Researcher: The target is endoribonuclease L-PSP from Actinomycetes.

Target sequence: MTVTTKTAVRTTNAPQPAGPYSQGIEANGFFYTAGFGPQNPATGAVADDVAEQTRQVLRNVQAVLAERGLTMDDCVKTTVHLADLADFAEFNEAYKEFFSEPYPVRTTVGSQLANILVEIDVVAALPDGK

Starting nanobody binder, numbered sequentially: EVQLLESGGGEVQPGGSLRLSCAASGFTVSNSNMSWYRQAPGKQREWVSIITPSGVTYLAESVKGRFTISRDNAKNTLYLQMSSLRAEDTAVYYCARISYSKSSGGTSRREYYWGQGTLVTVKP

Predicted starting complex, target first:
Amino acid sequence: MTVTTKTAVRTTNAPQPAGPYSQGIEANGFFYTAGFGPQNPATGAVADDVAEQTRQVLRNVQAVLAERGLTMDDCVKTTVHLADLADFAEFNEAYKEFFSEPYPVRTTVGSQLANILVEIDVVAALPDGK
Amino acid sequence: EVQLLESGGGEVQPGGSLRLSCAASGFTVSNSNMSWYRQAPGKQREWVSIITPSGVTYLAESVKGRFTISRDNAKNTLYLQMSSLRAEDTAVYYCARISYSKSSGGTSRREYYWGQGTLVTVKP
């Protein structure tokens, strides 16, 4: 039997860490991502509206998941931070473009975010879970 | 019945190029997450590349800049264009479809469909 390990994942297809954290961590049959903002990983550009920011955040998450051959439909939990909860409906329309039933569980909260409208992290189940 | 048939493997010199093909039947390639994996002798199968239904592509860091994934929807075929090949790229390459089936109770089961693989050998 394998022992429990913690394995970091990184990709240039998502924004590079701005501090002491990993983009993705695999442990105990789950895959965890950092919180990603809406920066384009190549240019750093941030769109003006929350819908396109949400799409770019989820593409950044998707890029990290892909390093383990995972898709968005492997997600079991998402945690969403919005700068302004008044954006919930617009955020939610863009968000649903990336998931199919059954959806991951989700927490959505209002948060003080530095010059961005949305940040998301996820937990996904690995194919050989546990 | 889902079938995936890889072709295009062979022997190449270091720095050479190959294009792998994966002919699919029983489903529409453009509606699926399609991936390439590889397995070198004595090693675990590792992810190489994915193309999503929307056409977004990702490549493993070890092959980024050297490989390109694509599809031809009219031919229902997935491709992997490999260039600047190195000895460490020697492996059996597998086409894969990842799908999710749902029960009436809301359970989602991840299903993998694999081809038989095509061998790529990069000479020392």

Modeller: All structures and binding effects here are computed estimates, and none has been tested experimentally.

Researcher: Does Y100L/S108Y reduce the binder's affinity for the target?

Modeller: Yes, predicted affinity decreases. In the binder's CDR3 loop, Tyr100 hydrogen-bonds to target Thr71 and Asp74 and rests against Asp73 and Asp74, while Ser108 touches target Pro102. The candidate has no reliable modelled pose, and the effects of the two mutations can't be separated. The start remains the parent sequence.

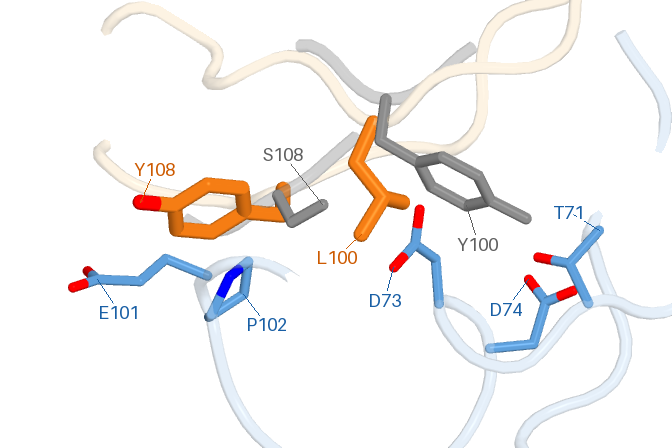
Y100L/S108Y is shown with old side chains in gray, new ones in orange, and target Thr71, Asp73, Asp74, Glu101 and Pro102 in blue. Only one of the repeated predictions is pictured each time, with dashes for its possible hydrogen bonds; a bond that most other predictions lack is treated as absent in the text.

Researcher: With Y100N, would the binder hold the target more firmly?

Modeller: No, less firmly in the prediction, so Tyr100 stays. No dependable pose emerges. Asparagine can form hydrogen bonds, but it is probably too short to reach the tyrosine's partners or cover the same surface.

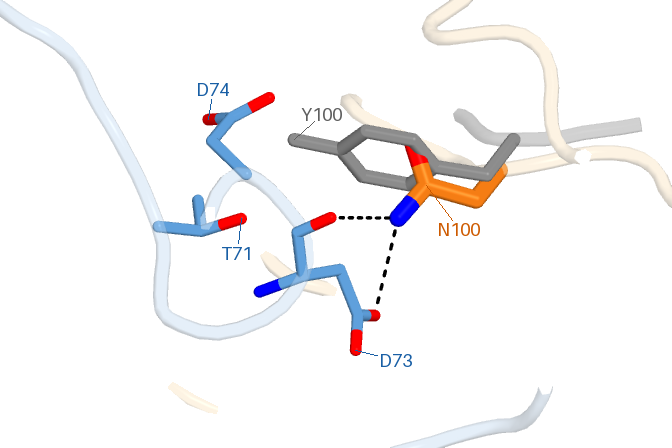
Y100N is shown with target Thr71, Asp73 and Asp74.

Researcher: Tighter or looser binding after R110Y?

Modeller: Looser, as modelled, and the mutation is dropped. Arg110 in CDR3 forms a salt bridge with target Asp74, hydrogen-bonds to the Ala125 backbone and lies against Pro127. The candidate can't be placed with confidence, but a neutral tyrosine cannot supply that charge pairing, which may explain the loss.

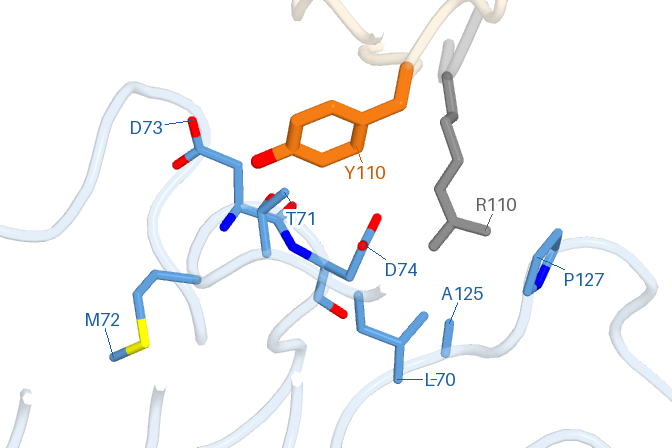
R110Y is laid onto the earlier design's pose, near target residues including Asp74, Ala125 and Pro127.

Researcher: Does Y58F reduce affinity?

Modeller: No, predicted affinity increases, and Y58F enters the parent sequence. In CDR2, either ring sits against target Asn13 and the helix residues Gln62, Ala63 and Ala66. Phenylalanine gives up the hydrogen bonds to Gln62 and the Arg59 backbone, which perhaps never repaid the cost of stripping water from the hydroxyl.

Elsewhere, binder Val56 gains contact with target Arg59, the binder's Leu59 backbone hydrogen-bonds to Asn13, and binder Glu61 settles against Thr12. Binder Trp47 and Lys102 lose touch with Gly69 and Pro102, respectively.

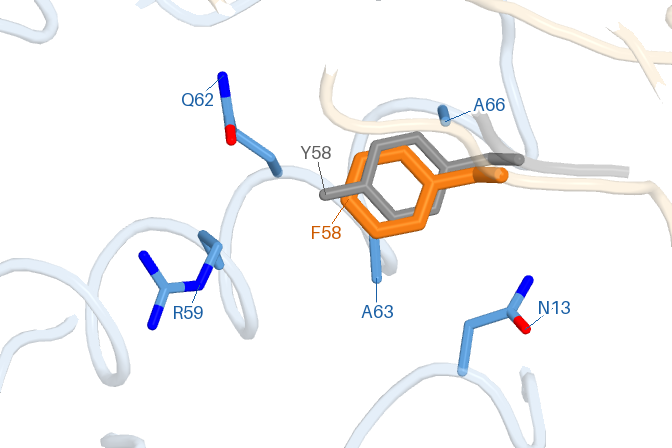
Y58F is shown with target Asn13, Arg59, Gln62, Ala63 and Ala66.

Researcher: Would N33T give a firmer hold?

Modeller: No, the computed hold is weaker, so Asn33 stays. Both residues at this CDR1 position touch target Thr71, though binder Val56 loses its contact with target Arg59. The local contacts don't explain the preference.

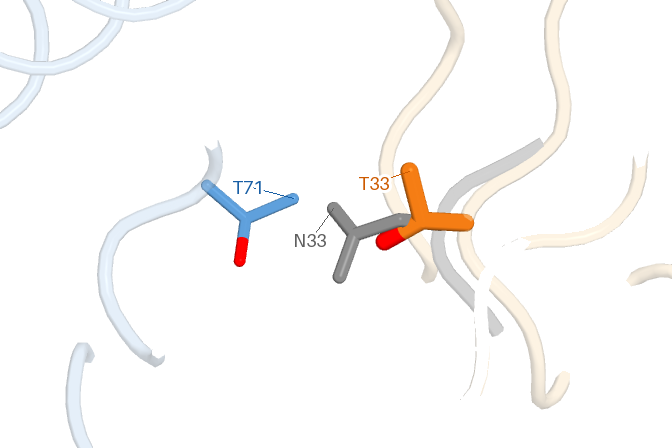
N33T is shown with target Thr71.

Researcher: Tighter or looser after F58V/Y100K?

Modeller: Far looser in the prediction, and neither mutation is kept. The candidate lacks both the ring against the target's helix and the ring against Asp73 and Asp74, and it has no trustworthy pose. Lysine might seem suited to those acidic residues, but its charge doesn't rescue this combination.

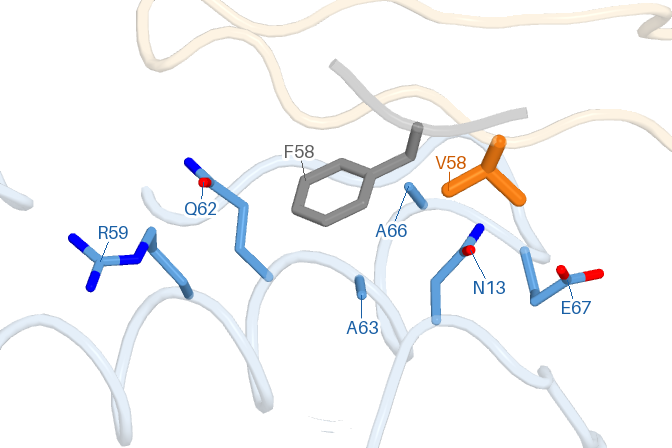
F58V is shown with target Asn13, Arg59, Gln62, Ala63, Ala66 and Glu67.

Researcher: Does Y100F lower affinity?

Modeller: Yes, predicted affinity falls sharply, and the parent sequence stands. Only the hydroxyl is removed, yet the binding pose becomes uncertain. That suggests the hydrogen bonds to target Thr71 and Asp74 matter greatly. The same substitution helps at binder position 58, so a hydroxyl's value depends on its surroundings.

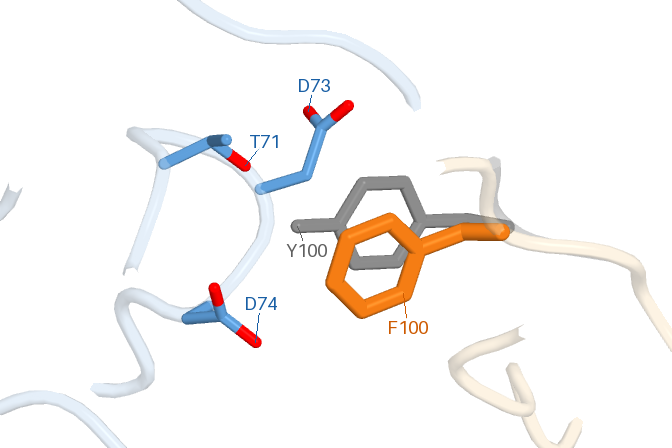
Y100F is shown with target Thr71, Asp73 and Asp74.

Researcher: Would the binder hold on more firmly with Y100I?

Modeller: No, it is expected to hold far less firmly, so tyrosine stays. Again, no convincing pose appears. Isoleucine has neither a flat ring nor a hydroxyl, and its branched hydrocarbon is probably a poor match for this polar, acidic patch.

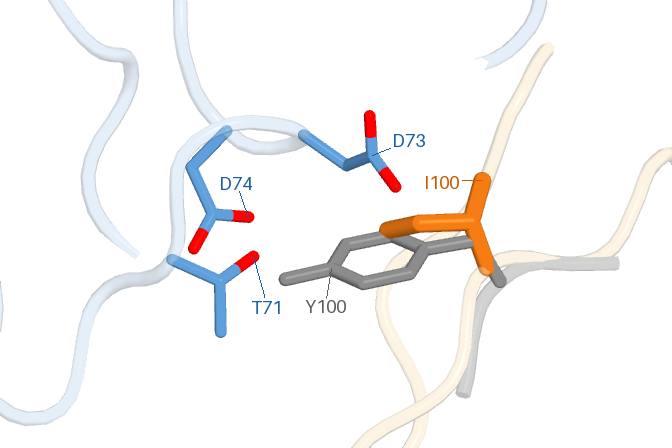
Y100I is laid onto the earlier design's pose, beside target Thr71, Asp73 and Asp74.

Researcher: Is binding tighter or looser with N33H?

Modeller: Looser, by prediction, and it is set aside. Histidine touches target Thr71 as asparagine does, but binder Ile98 loses its own contact with Thr71. Since threonine also fares worse, asparagine's particular shape and polarity may suit this spot.

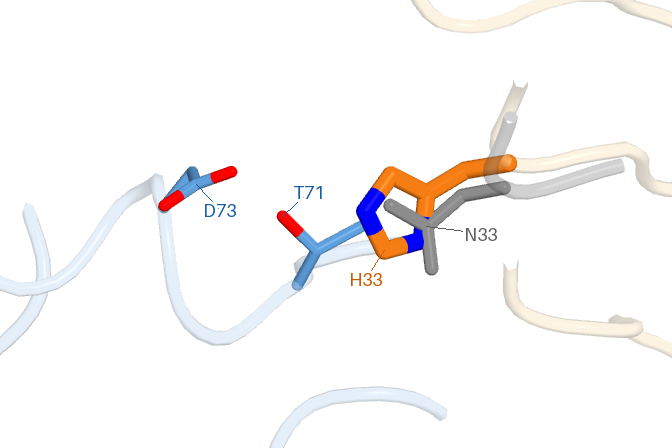
N33H is shown with target Thr71 and Asp73.

Researcher: Does T52A/F58L reduce affinity?

Modeller: Yes, computed affinity drops greatly, leaving the parent sequence unchanged. In CDR2, Thr52 only grazes target Gln62, whereas Phe58 lies across Asn13, Gln62, Ala63 and Ala66. Losing the ring is a plausible cost, but with two mutations and no reliable pose, the blame can't be assigned.

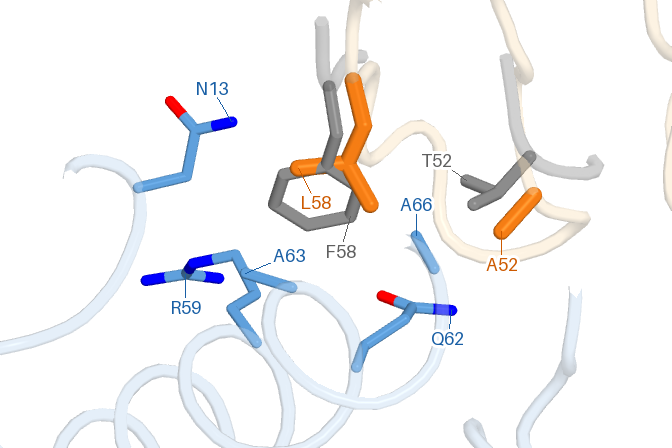
T52A/F58L is shown with target Asn13, Arg59, Gln62, Ala63 and Ala66.

Researcher: Would G106F make the hold firmer?

Modeller: Yes, firmer as modelled, and G106F joins the parent sequence. Like the glycine, this CDR3 phenylalanine only brushes target Pro102. Binder Lys102 gains a hydrogen bond to target Ser100, while binder Val56 loses contact with Arg59. Replacing a flexible glycine may help by restricting the loop's shape.

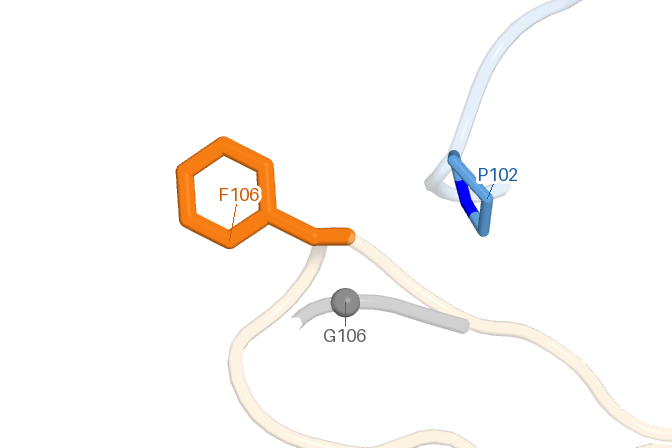
G106F is shown with target Pro102.

Researcher: Tighter or looser after T52D?

Modeller: Neither, really: predicted binding is about the same, so the parent sequence keeps Thr52. Aspartate turns a marginal contact with target Gln62 into a hydrogen bond, but the cost of partly removing water from its charge may offset that.

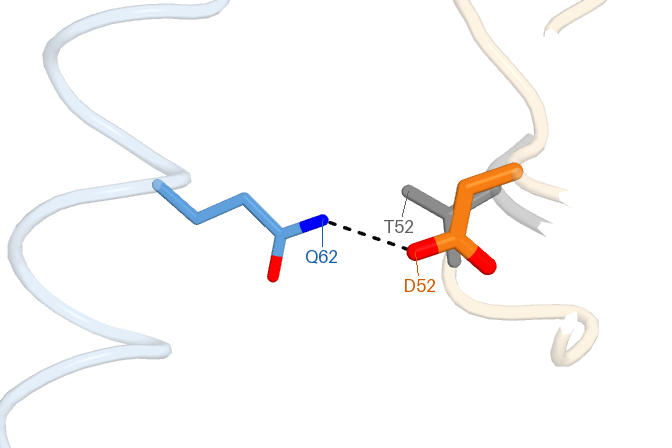
T52D is shown with target Gln62.

Researcher: Does F58L alone reduce affinity?

Modeller: Yes, modelled affinity decreases, and Phe58 stays. Leucine reaches the same target residues, Asn13, Gln62, Ala63 and Ala66, but a broad ring probably fits them better. The loss is milder than with T52A/F58L, which could implicate T52A, although the parent sequence has since gained G106F.

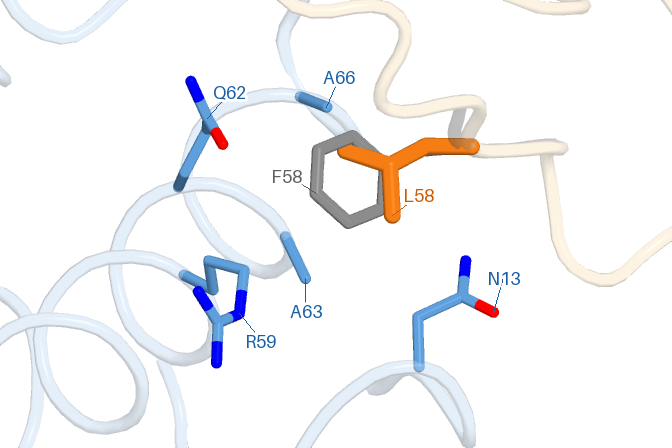
F58L is shown with target Asn13, Arg59, Gln62, Ala63 and Ala66.

Researcher: With Y112I, would the binder hold more firmly?

Modeller: Yes, a firmer hold is predicted, and this candidate becomes the parent sequence. Tyr112 in CDR3 hardly reaches target Gly69, and isoleucine makes no consistent target contact. Binder Val56 regains contact with Arg59, while binder Arg110 loses its packing against Asp74 but keeps the salt bridge. These shifts don't clearly explain the gain.

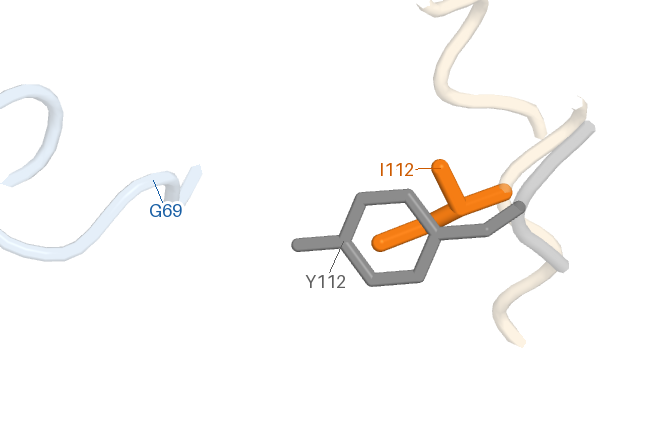
Y112I is shown with target Gly69.

Researcher: Tighter or looser after T52D/T57A?

Modeller: Tighter in the prediction, and both CDR2 mutations are kept. Asp52 again hydrogen-bonds to target Gln62, while neither residue at position 57 steadily touches the target. Binder Glu61 also no longer sits close to target Glu67, which may ease repulsion. T52D alone makes little difference on an earlier parent sequence, and T57A is never tried alone, so the credit goes to the pair.

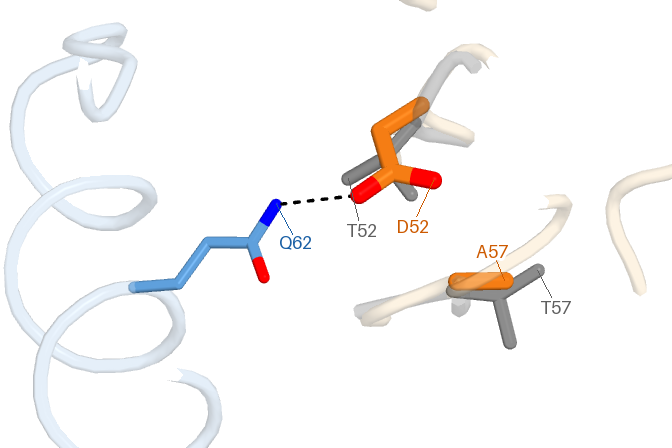
T52D/T57A is shown with target Gln62.

Researcher: Which candidate is best overall?

Modeller: That last one, which carries T52D/T57A/Y58F/G106F/Y112I. It is predicted to bind far better than the start, with a confidently modelled interface.

Its sequence is: EVQLLESGGGEVQPGGSLRLSCAASGFTVSNSNMSWYRQAPGKQREWVSIIDPSGVAFLAESVKGRFTISRDNAKNTLYLQMSSLRAEDTAVYYCARISYSKSSGFTSRREIYWGQGTLVTVKP

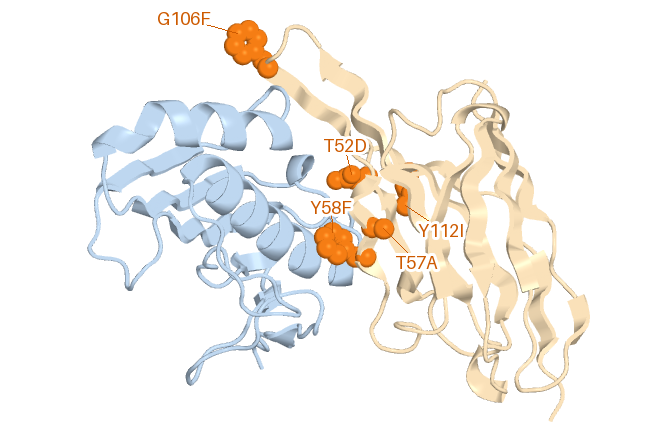
The final complex is shown with the target in pale blue, the binder in pale orange and the side chains that differ from the start as orange spheres.

Researcher: What does this target want from a binder?

Modeller: Around target Thr71, Asp73 and Asp74, the predictions favor specific polar partners: tyrosine at binder position 100 for its hydrogen bonds, and arginine at 110 for its salt bridge. Binder Asn33 and Ile98 add contact with Thr71.

Against target Asn13, Gln62 and Ala63, they favor a nonpolar aromatic ring at binder position 58. Nearby, binder Val56 meets Arg59, Trp47 covers Ala66 and Glu67, and Asp52, favored together with Ala57, hydrogen-bonds to Gln62. Binder Leu59, Glu61 and Lys64 hydrogen-bond to the target loop at Thr12 and Asn13, while Lys102 and Ser108 engage the target loop from Ser100 to Pro102. Phe106 and Ile112 are also preferred in the binder, probably for indirect reasons.

The predictions argue against replacing Tyr100, even with phenylalanine, and against tyrosine at 110, threonine or histidine at 33, and leucine or a return to tyrosine at 58.